Interviewer: The target is a protein from Bacillota containing a FeoA-like domain, a fold associated with ferrous iron transport.

Its sequence is: MSIDGGCLSLISLSDVSTGAYCHIAAVELEGLLRRRILDLGMIPGTLVKCVRRSAAGDPIAFAVRGSTIALRNEDARCIKVYPTN

The starting binder, a nanobody, is: AVQLQASGGGFVQPGGSLRLSCAASGFTVSSYNMGWFRQAPGKEREFVSAIEGNDGYPYYADSVKGRFTISRDNSKNTVYLQMNSLRAEDTATYYCARGDPYAIFVIQDAWEYDVWGQGTQVTVSS

Where does it sit?

Designer: The site spans a helical surface, neighbouring strands and their loops. The binder's CDR2 faces target Arg52, while CDR3 runs along the strand carrying target Thr68 and Ala70 and reaches the helix around Arg36. Numbering is sequential along each chain, without an antibody scheme. The structures and binding effects described here are plausible, but all are computed and none is measured.

Interviewer: What happens with histidine in place of the binder's Asp55?

Designer: This CDR2 aspartate forms a salt bridge with target Arg52 and rests against target Ser54. The mutation brings a large predicted loss against the starting design. The variant has no reliable pose, but removing a negative charge beside the arginine is a likely cause.

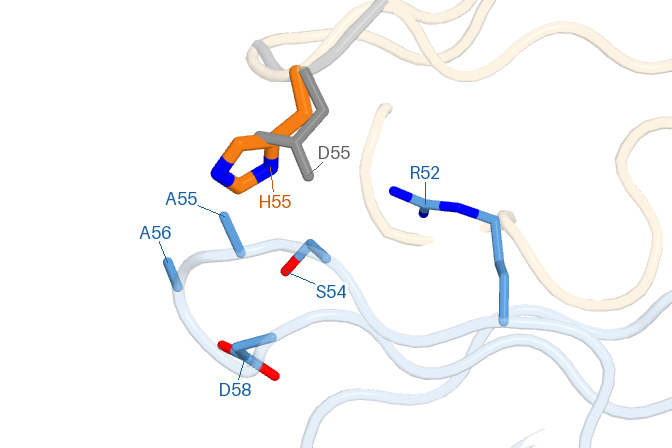
Histidine (orange) in place of binder Asp55 (gray), overlaid on the earlier pose, with target residues including Arg52 and Ser54 in blue. Throughout, dashed lines are the polar contacts of just the one model drawn; the text follows the consensus of the predictions, so the two can differ.

Interviewer: And serine in place of the binder's Phe105, in CDR3?

Designer: Phe105 makes a backbone-to-backbone hydrogen bond with target Ala70. The variant comes out behind in the prediction, and its placement is uncertain. Serine has the same backbone groups, so the ring may help by supporting the loop's shape.

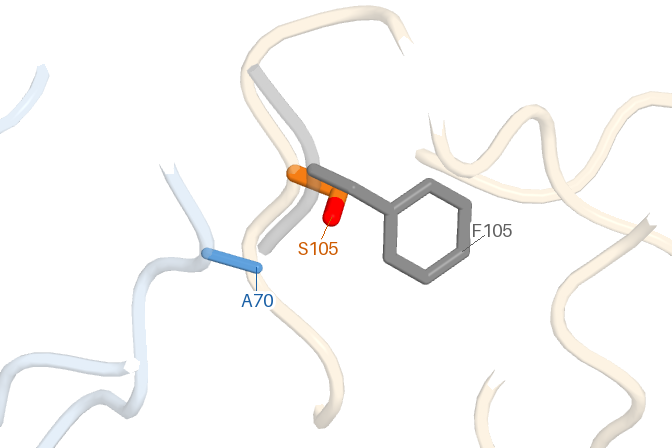
Serine in place of binder Phe105, beside target Ala70.

Interviewer: What about leucine in place of binder Asp55?

Designer: That puts a hydrocarbon where the aspartate meets target Arg52 and Ser54. The modelled interaction gets much weaker, with no dependable pose. Leucine branches like aspartate but, like histidine, lacks its negative charge, which suggests that the charge matters.

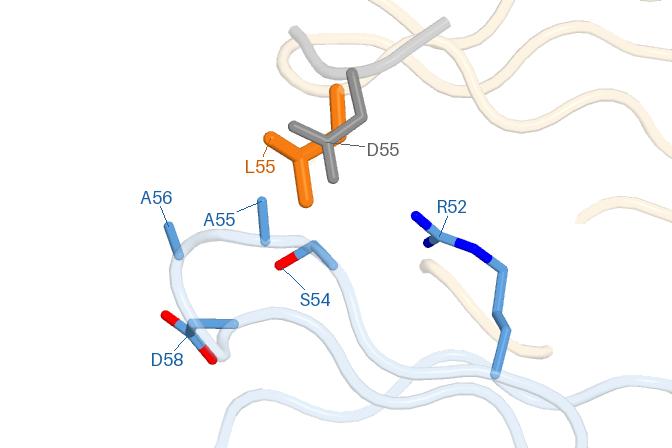
Leucine in place of binder Asp55, overlaid on the earlier pose near target Arg52 and Ser54.

Interviewer: How does glycine in place of binder Tyr102 fare?

Designer: This CDR3 tyrosine has no consistent contact with the target. The result is a predicted gain, and the variant becomes the working design. Gly102 only grazes target Arg72, but neighbouring Ala103 gains a backbone-to-backbone hydrogen bond with that arginine, while binder Asp55 loses its packing against target Ser54. Glycine's flexibility probably lets the loop settle closer.

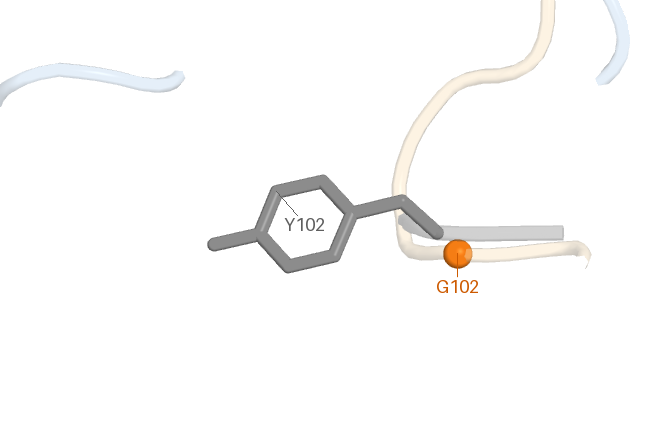
Glycine in place of binder Tyr102, with no target residue near enough to draw.

Interviewer: What does arginine in place of binder Glu112 do?

Designer: Glu112, in CDR3, forms a salt bridge with Arg36 on the target's helix. Predicted binding is greatly reduced relative to the working design. No trustworthy pose emerges, though the reversal would be expected to turn attraction into repulsion.

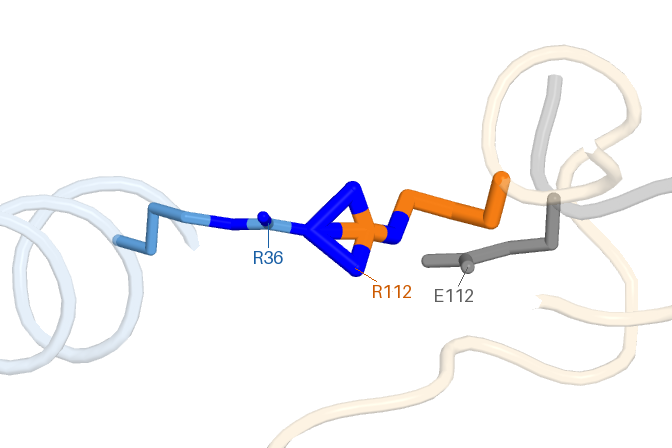
Arginine in place of binder Glu112, with target Arg36.

Interviewer: Suppose serine goes in place of binder Phe105 with Gly102 present?

Designer: The phenylalanine's backbone pairs with target Ala70 here too. This time the predicted loss is large, and the binder again cannot be placed with confidence. The ring seems useful in both versions of the loop, perhaps more so in the flexible one.

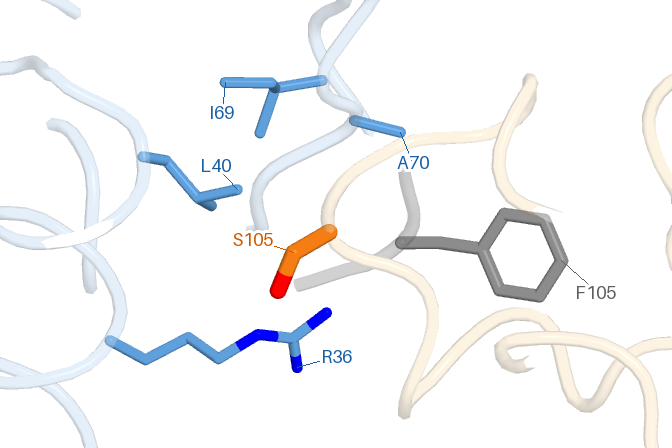
Serine in place of binder Phe105, overlaid on the earlier pose near target Arg36, Leu40, Ile69 and Ala70.

Interviewer: And arginine in place of the binder's Glu52?

Designer: This CDR2 glutamate forms a salt bridge with the target's Arg52, which happens to share its number. The variant comes out far behind in the prediction. Its contacts are unresolved, but two arginines facing each other would probably repel.

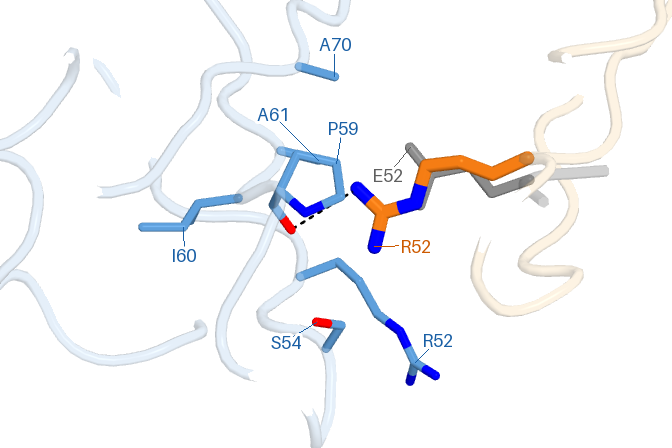
Arginine in place of binder Glu52, near target Arg52, Ser54 and Pro59.

Interviewer: What about two CDR2 mutations together, tryptophan in place of Tyr57 and lysine in place of Tyr59?

Designer: Both tyrosines lie against target Arg52, and Tyr59 also meets target Thr68. The modelled interface deteriorates sharply, leaving no convincing pose. Tryptophan may crowd the arginine and lysine may repel it, but their effects cannot be separated.

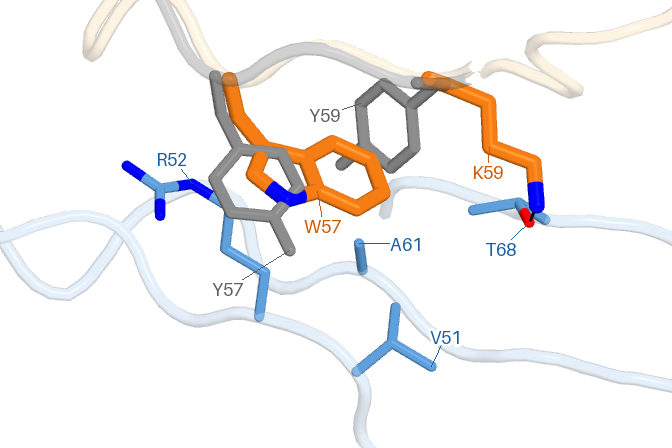
Tryptophan in place of binder Tyr57 and lysine in place of Tyr59, near target Arg52, Ala61 and Thr68.

Interviewer: How about tryptophan in place of binder Glu52, with serine in place of Gln108?

Designer: Glu52 pairs with target Arg52. Gln108, in CDR3, touches target Ser67 and Thr68 and hydrogen-bonds to that threonine's backbone and side chain. Together the mutations give a large predicted loss. Trp52 lies against target Pro59 and Ala70, while Ser108 holds no lasting contact. Binder Tyr59 gains a hydrogen bond to target Arg52, but Ala103 loses its bond to target Arg72. The lost polar contacts probably outweigh the additions, though neither mutation can be blamed alone.

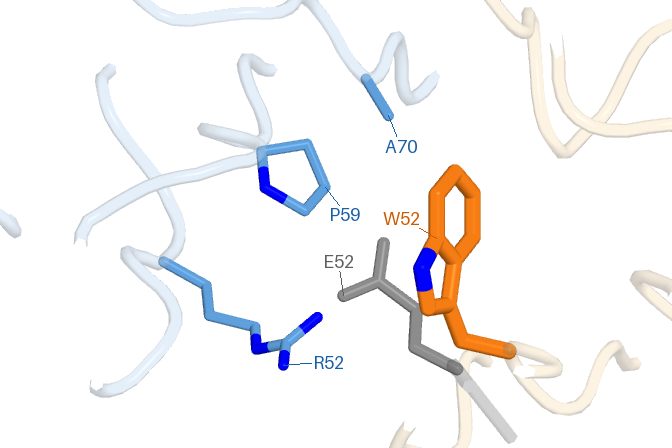
Tryptophan in place of binder Glu52, with target Arg52, Pro59 and Ala70.

Interviewer: What follows from isoleucine in place of binder Val106?

Designer: This CDR3 valine sits against Leu40 on the target's helix. Predicted binding is reduced. Isoleucine touches the same leucine, so the contacts do not explain the difference; the space may simply suit a smaller side chain.

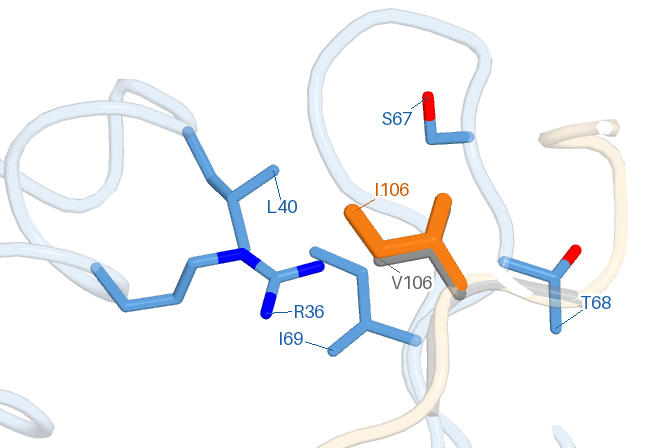
Isoleucine in place of binder Val106, near target Leu40 and Ile69.

Interviewer: And phenylalanine in place of that same Val106?

Designer: An aromatic ring now replaces the valine beside target Leu40. The modelled interaction gets far weaker, and there is no settled pose. Since the penalty grows from isoleucine to phenylalanine, limited room is a reasonable inference.

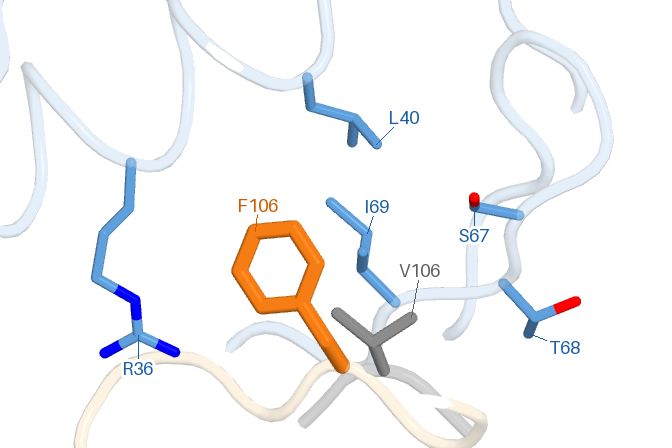
Phenylalanine in place of binder Val106, near target Arg36, Leu40 and Ile69.

Interviewer: What does phenylalanine in place of binder Tyr59 give?

Designer: It removes the hydroxyl from a ring that leans on target Arg52 and Thr68. The variant comes out behind in the prediction. Phenylalanine keeps both contacts and also touches target Ala61, so packing offers no clear explanation. The hydroxyl may suit these partly polar surroundings.

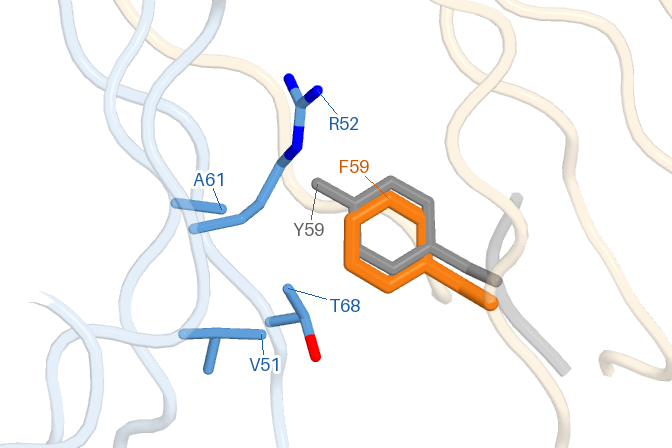
Phenylalanine in place of binder Tyr59, with target Val51, Arg52, Ala61 and Thr68.

Interviewer: How does aspartate in place of binder Ile104 do?

Designer: Ile104, in CDR3, nestles among target Leu33, Arg36, Ile37 and Leu71. The modelled interface deteriorates. Aspartate still touches both leucines and hydrogen-bonds to the backbone of target Arg72, but it sits close to the like charge of target Asp75. Binder Ala103 loses its bond to Arg72, while Asp55 gains one to the backbone of target Ala55. Poorer hydrophobic packing and charge repulsion probably cost more than the new bonds return.

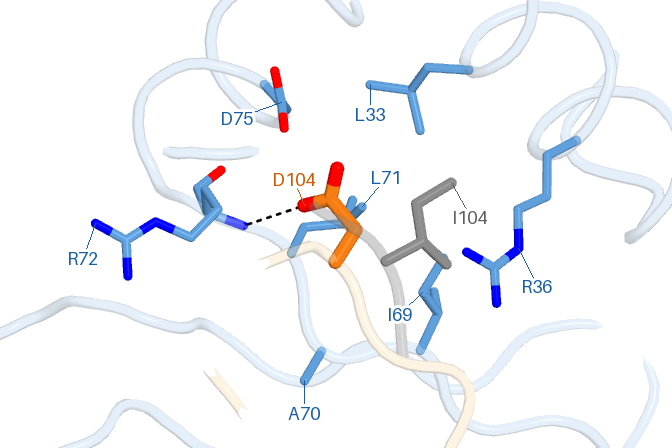
Aspartate in place of binder Ile104, near target Leu33, Leu71, Arg72 and Asp75.

Interviewer: And glutamate in place of binder Tyr59?

Designer: An acid replaces the ring lying against target Arg52 and Thr68. The outcome is a predicted loss. Yet glutamate forms a salt bridge with Arg52 and still touches Thr68. Binder Asp55 also gains contacts with target Ser54 and Ala55, and Ile104 with target Leu40. These additions do not account for the result. Given the phenylalanine variant, I infer that tyrosine's ring and hydroxyl both contribute.

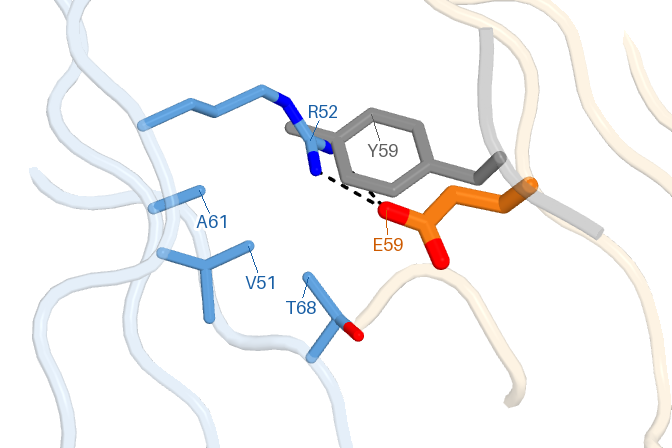
Glutamate in place of binder Tyr59, near target Arg52 and Thr68.

Interviewer: What about glutamate in place of Gly99 together with serine in place of Phe105, both in CDR3?

Designer: Gly99 has no regular target partner, while Phe105 has its backbone bond to target Ala70. Predicted binding is sharply reduced. Glu99 finds no partner either, and Ser105 keeps the bond, so the contacts leave the loss unexplained. Serine alone already causes a large predicted loss in this working design, so the glutamate's role is unclear.

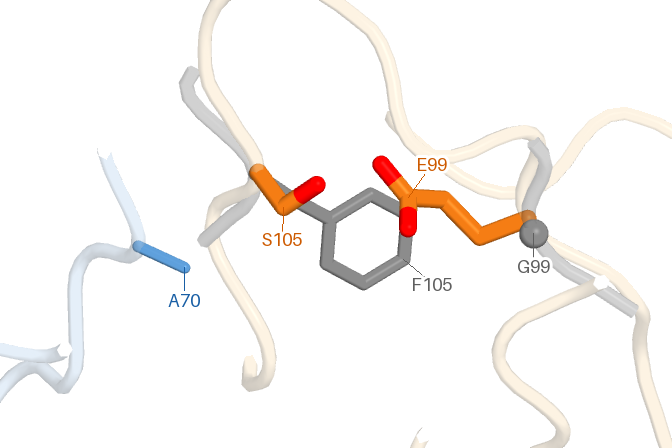
Serine in place of binder Phe105 and glutamate in place of Gly99, with target Ala70.

Interviewer: Suppose the binder has isoleucine in place of Ala103 and serine in place of Gln108?

Designer: Ala103 bonds through its backbone to target Arg72, and Gln108 engages target Ser67 and Thr68. This variant falls far behind in the prediction, without a reliable placement. Isoleucine might crowd one end of the paired segment while serine falls short at the other, but neither effect is isolated.

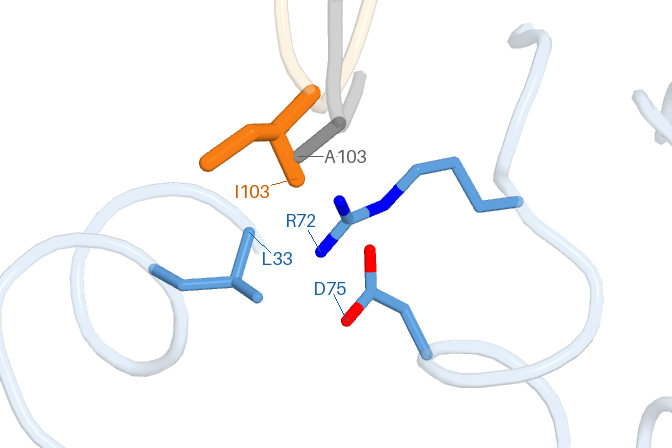
Isoleucine in place of binder Ala103, near target Leu33, Arg72 and Asp75.

Interviewer: And tyrosine in place of both binder Ala103 and Gln108?

Designer: The same contacts are involved, with target Arg72 at one end and Ser67 and Thr68 at the other. The modelled interaction gets much weaker. The pose is too uncertain to read, though either ring could be too bulky so near the target's backbone.

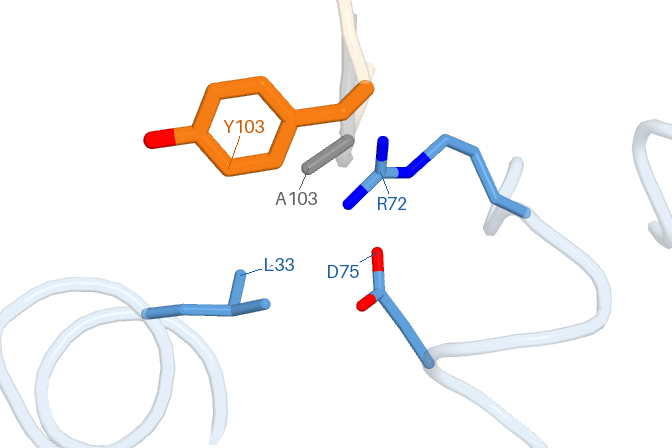
Tyrosine in place of binder Ala103, near target Leu33, Arg72 and Asp75.

Interviewer: What happens with serine in place of both Asn54 in CDR2 and Trp111 in CDR3?

Designer: Neither residue touches the target consistently. The modelled interface improves, so both serines join Gly102 in the working design. The binder's Ser54 just brushes target Asp58 and Pro59, and Ser111 has no stable contact, which explains little. Smaller side chains may let the loops settle more easily, but neither mutation can take the credit alone.

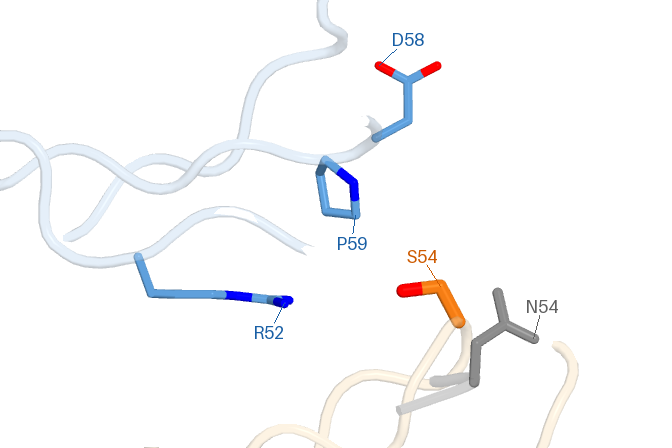
Serine in place of binder Asn54, with target Arg52, Asp58 and Pro59.

Interviewer: How does asparagine in place of binder Gln108 fare?

Designer: It shortens by one carbon the amide side chain that touches target Ser67 and hydrogen-bonds to Thr68. Predicted binding is improved, and the mutation is kept. Asn108 gives up the bond to the threonine's side chain, but bonds to the backbones of target Gly66 and Thr68 and stays against Ser67. Elsewhere, binder Glu52 now touches target Pro59, binder Asp55 hydrogen-bonds to target Ser54, and binder Ala103 rests against target Arg72. The shorter amide probably matches this stretch of backbone better.

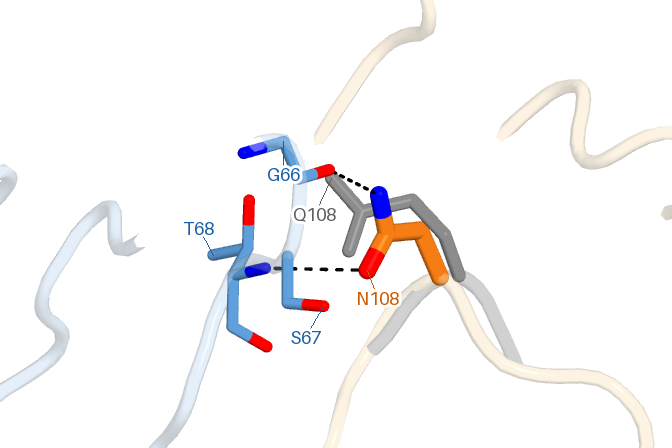
Asparagine in place of binder Gln108, with target Gly66, Ser67 and Thr68.

Interviewer: Which design is best overall?

Designer: The one with glycine in place of Tyr102, serine in place of both Asn54 and Trp111, and asparagine in place of Gln108. It comes out far ahead of the start in the prediction, with a confidently modelled interface.

Its sequence is: AVQLQASGGGFVQPGGSLRLSCAASGFTVSSYNMGWFRQAPGKEREFVSAIEGSDGYPYYADSVKGRFTISRDNSKNTVYLQMNSLRAEDTATYYCARGDPGAIFVINDASEYDVWGQGTQVTVSS

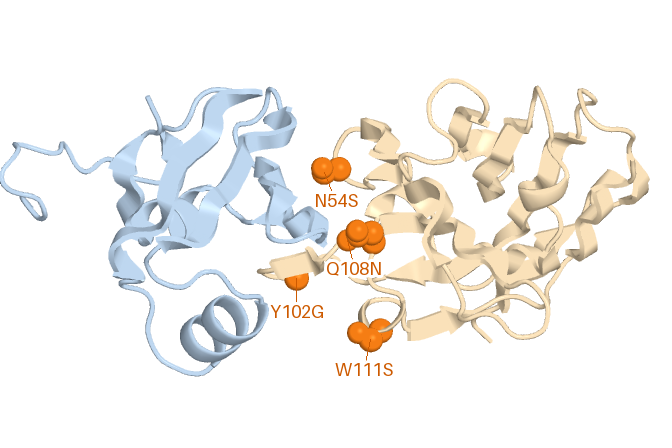
The whole final complex, with the target pale blue, the binder pale orange and side chains that differ from the start as orange spheres.

Interviewer: So what does this target want from a binder?

Designer: The predictions favor acids facing two of its arginines: binder Glu52 and Asp55 at target Arg52, and binder Glu112 at target Arg36. Binder Tyr57 and Tyr59 complete the packing around Arg52, with tyrosine preferred at 59 over phenylalanine or glutamate.

In CDR3, they favor backbone pairing of Phe105 and Ile107 with target Ala70 and Thr68. Around that pairing, the binder does best with hydrophobic isoleucine at 104, the ring at 105, compact valine at 106 and a short amide at 108. Small residues suit the margins: glycine at 102 and, on the evidence of paired mutations only, alanine at 103 and serines at 54 and 111.

The predictions argue against removing or reversing the binder's negative charges at those arginines, putting an acid at 104, enlarging 106, or shrinking 105 to serine. They also show that a variant can add contacts and still fall behind, so a new bond has to be weighed against what the old side chain provides.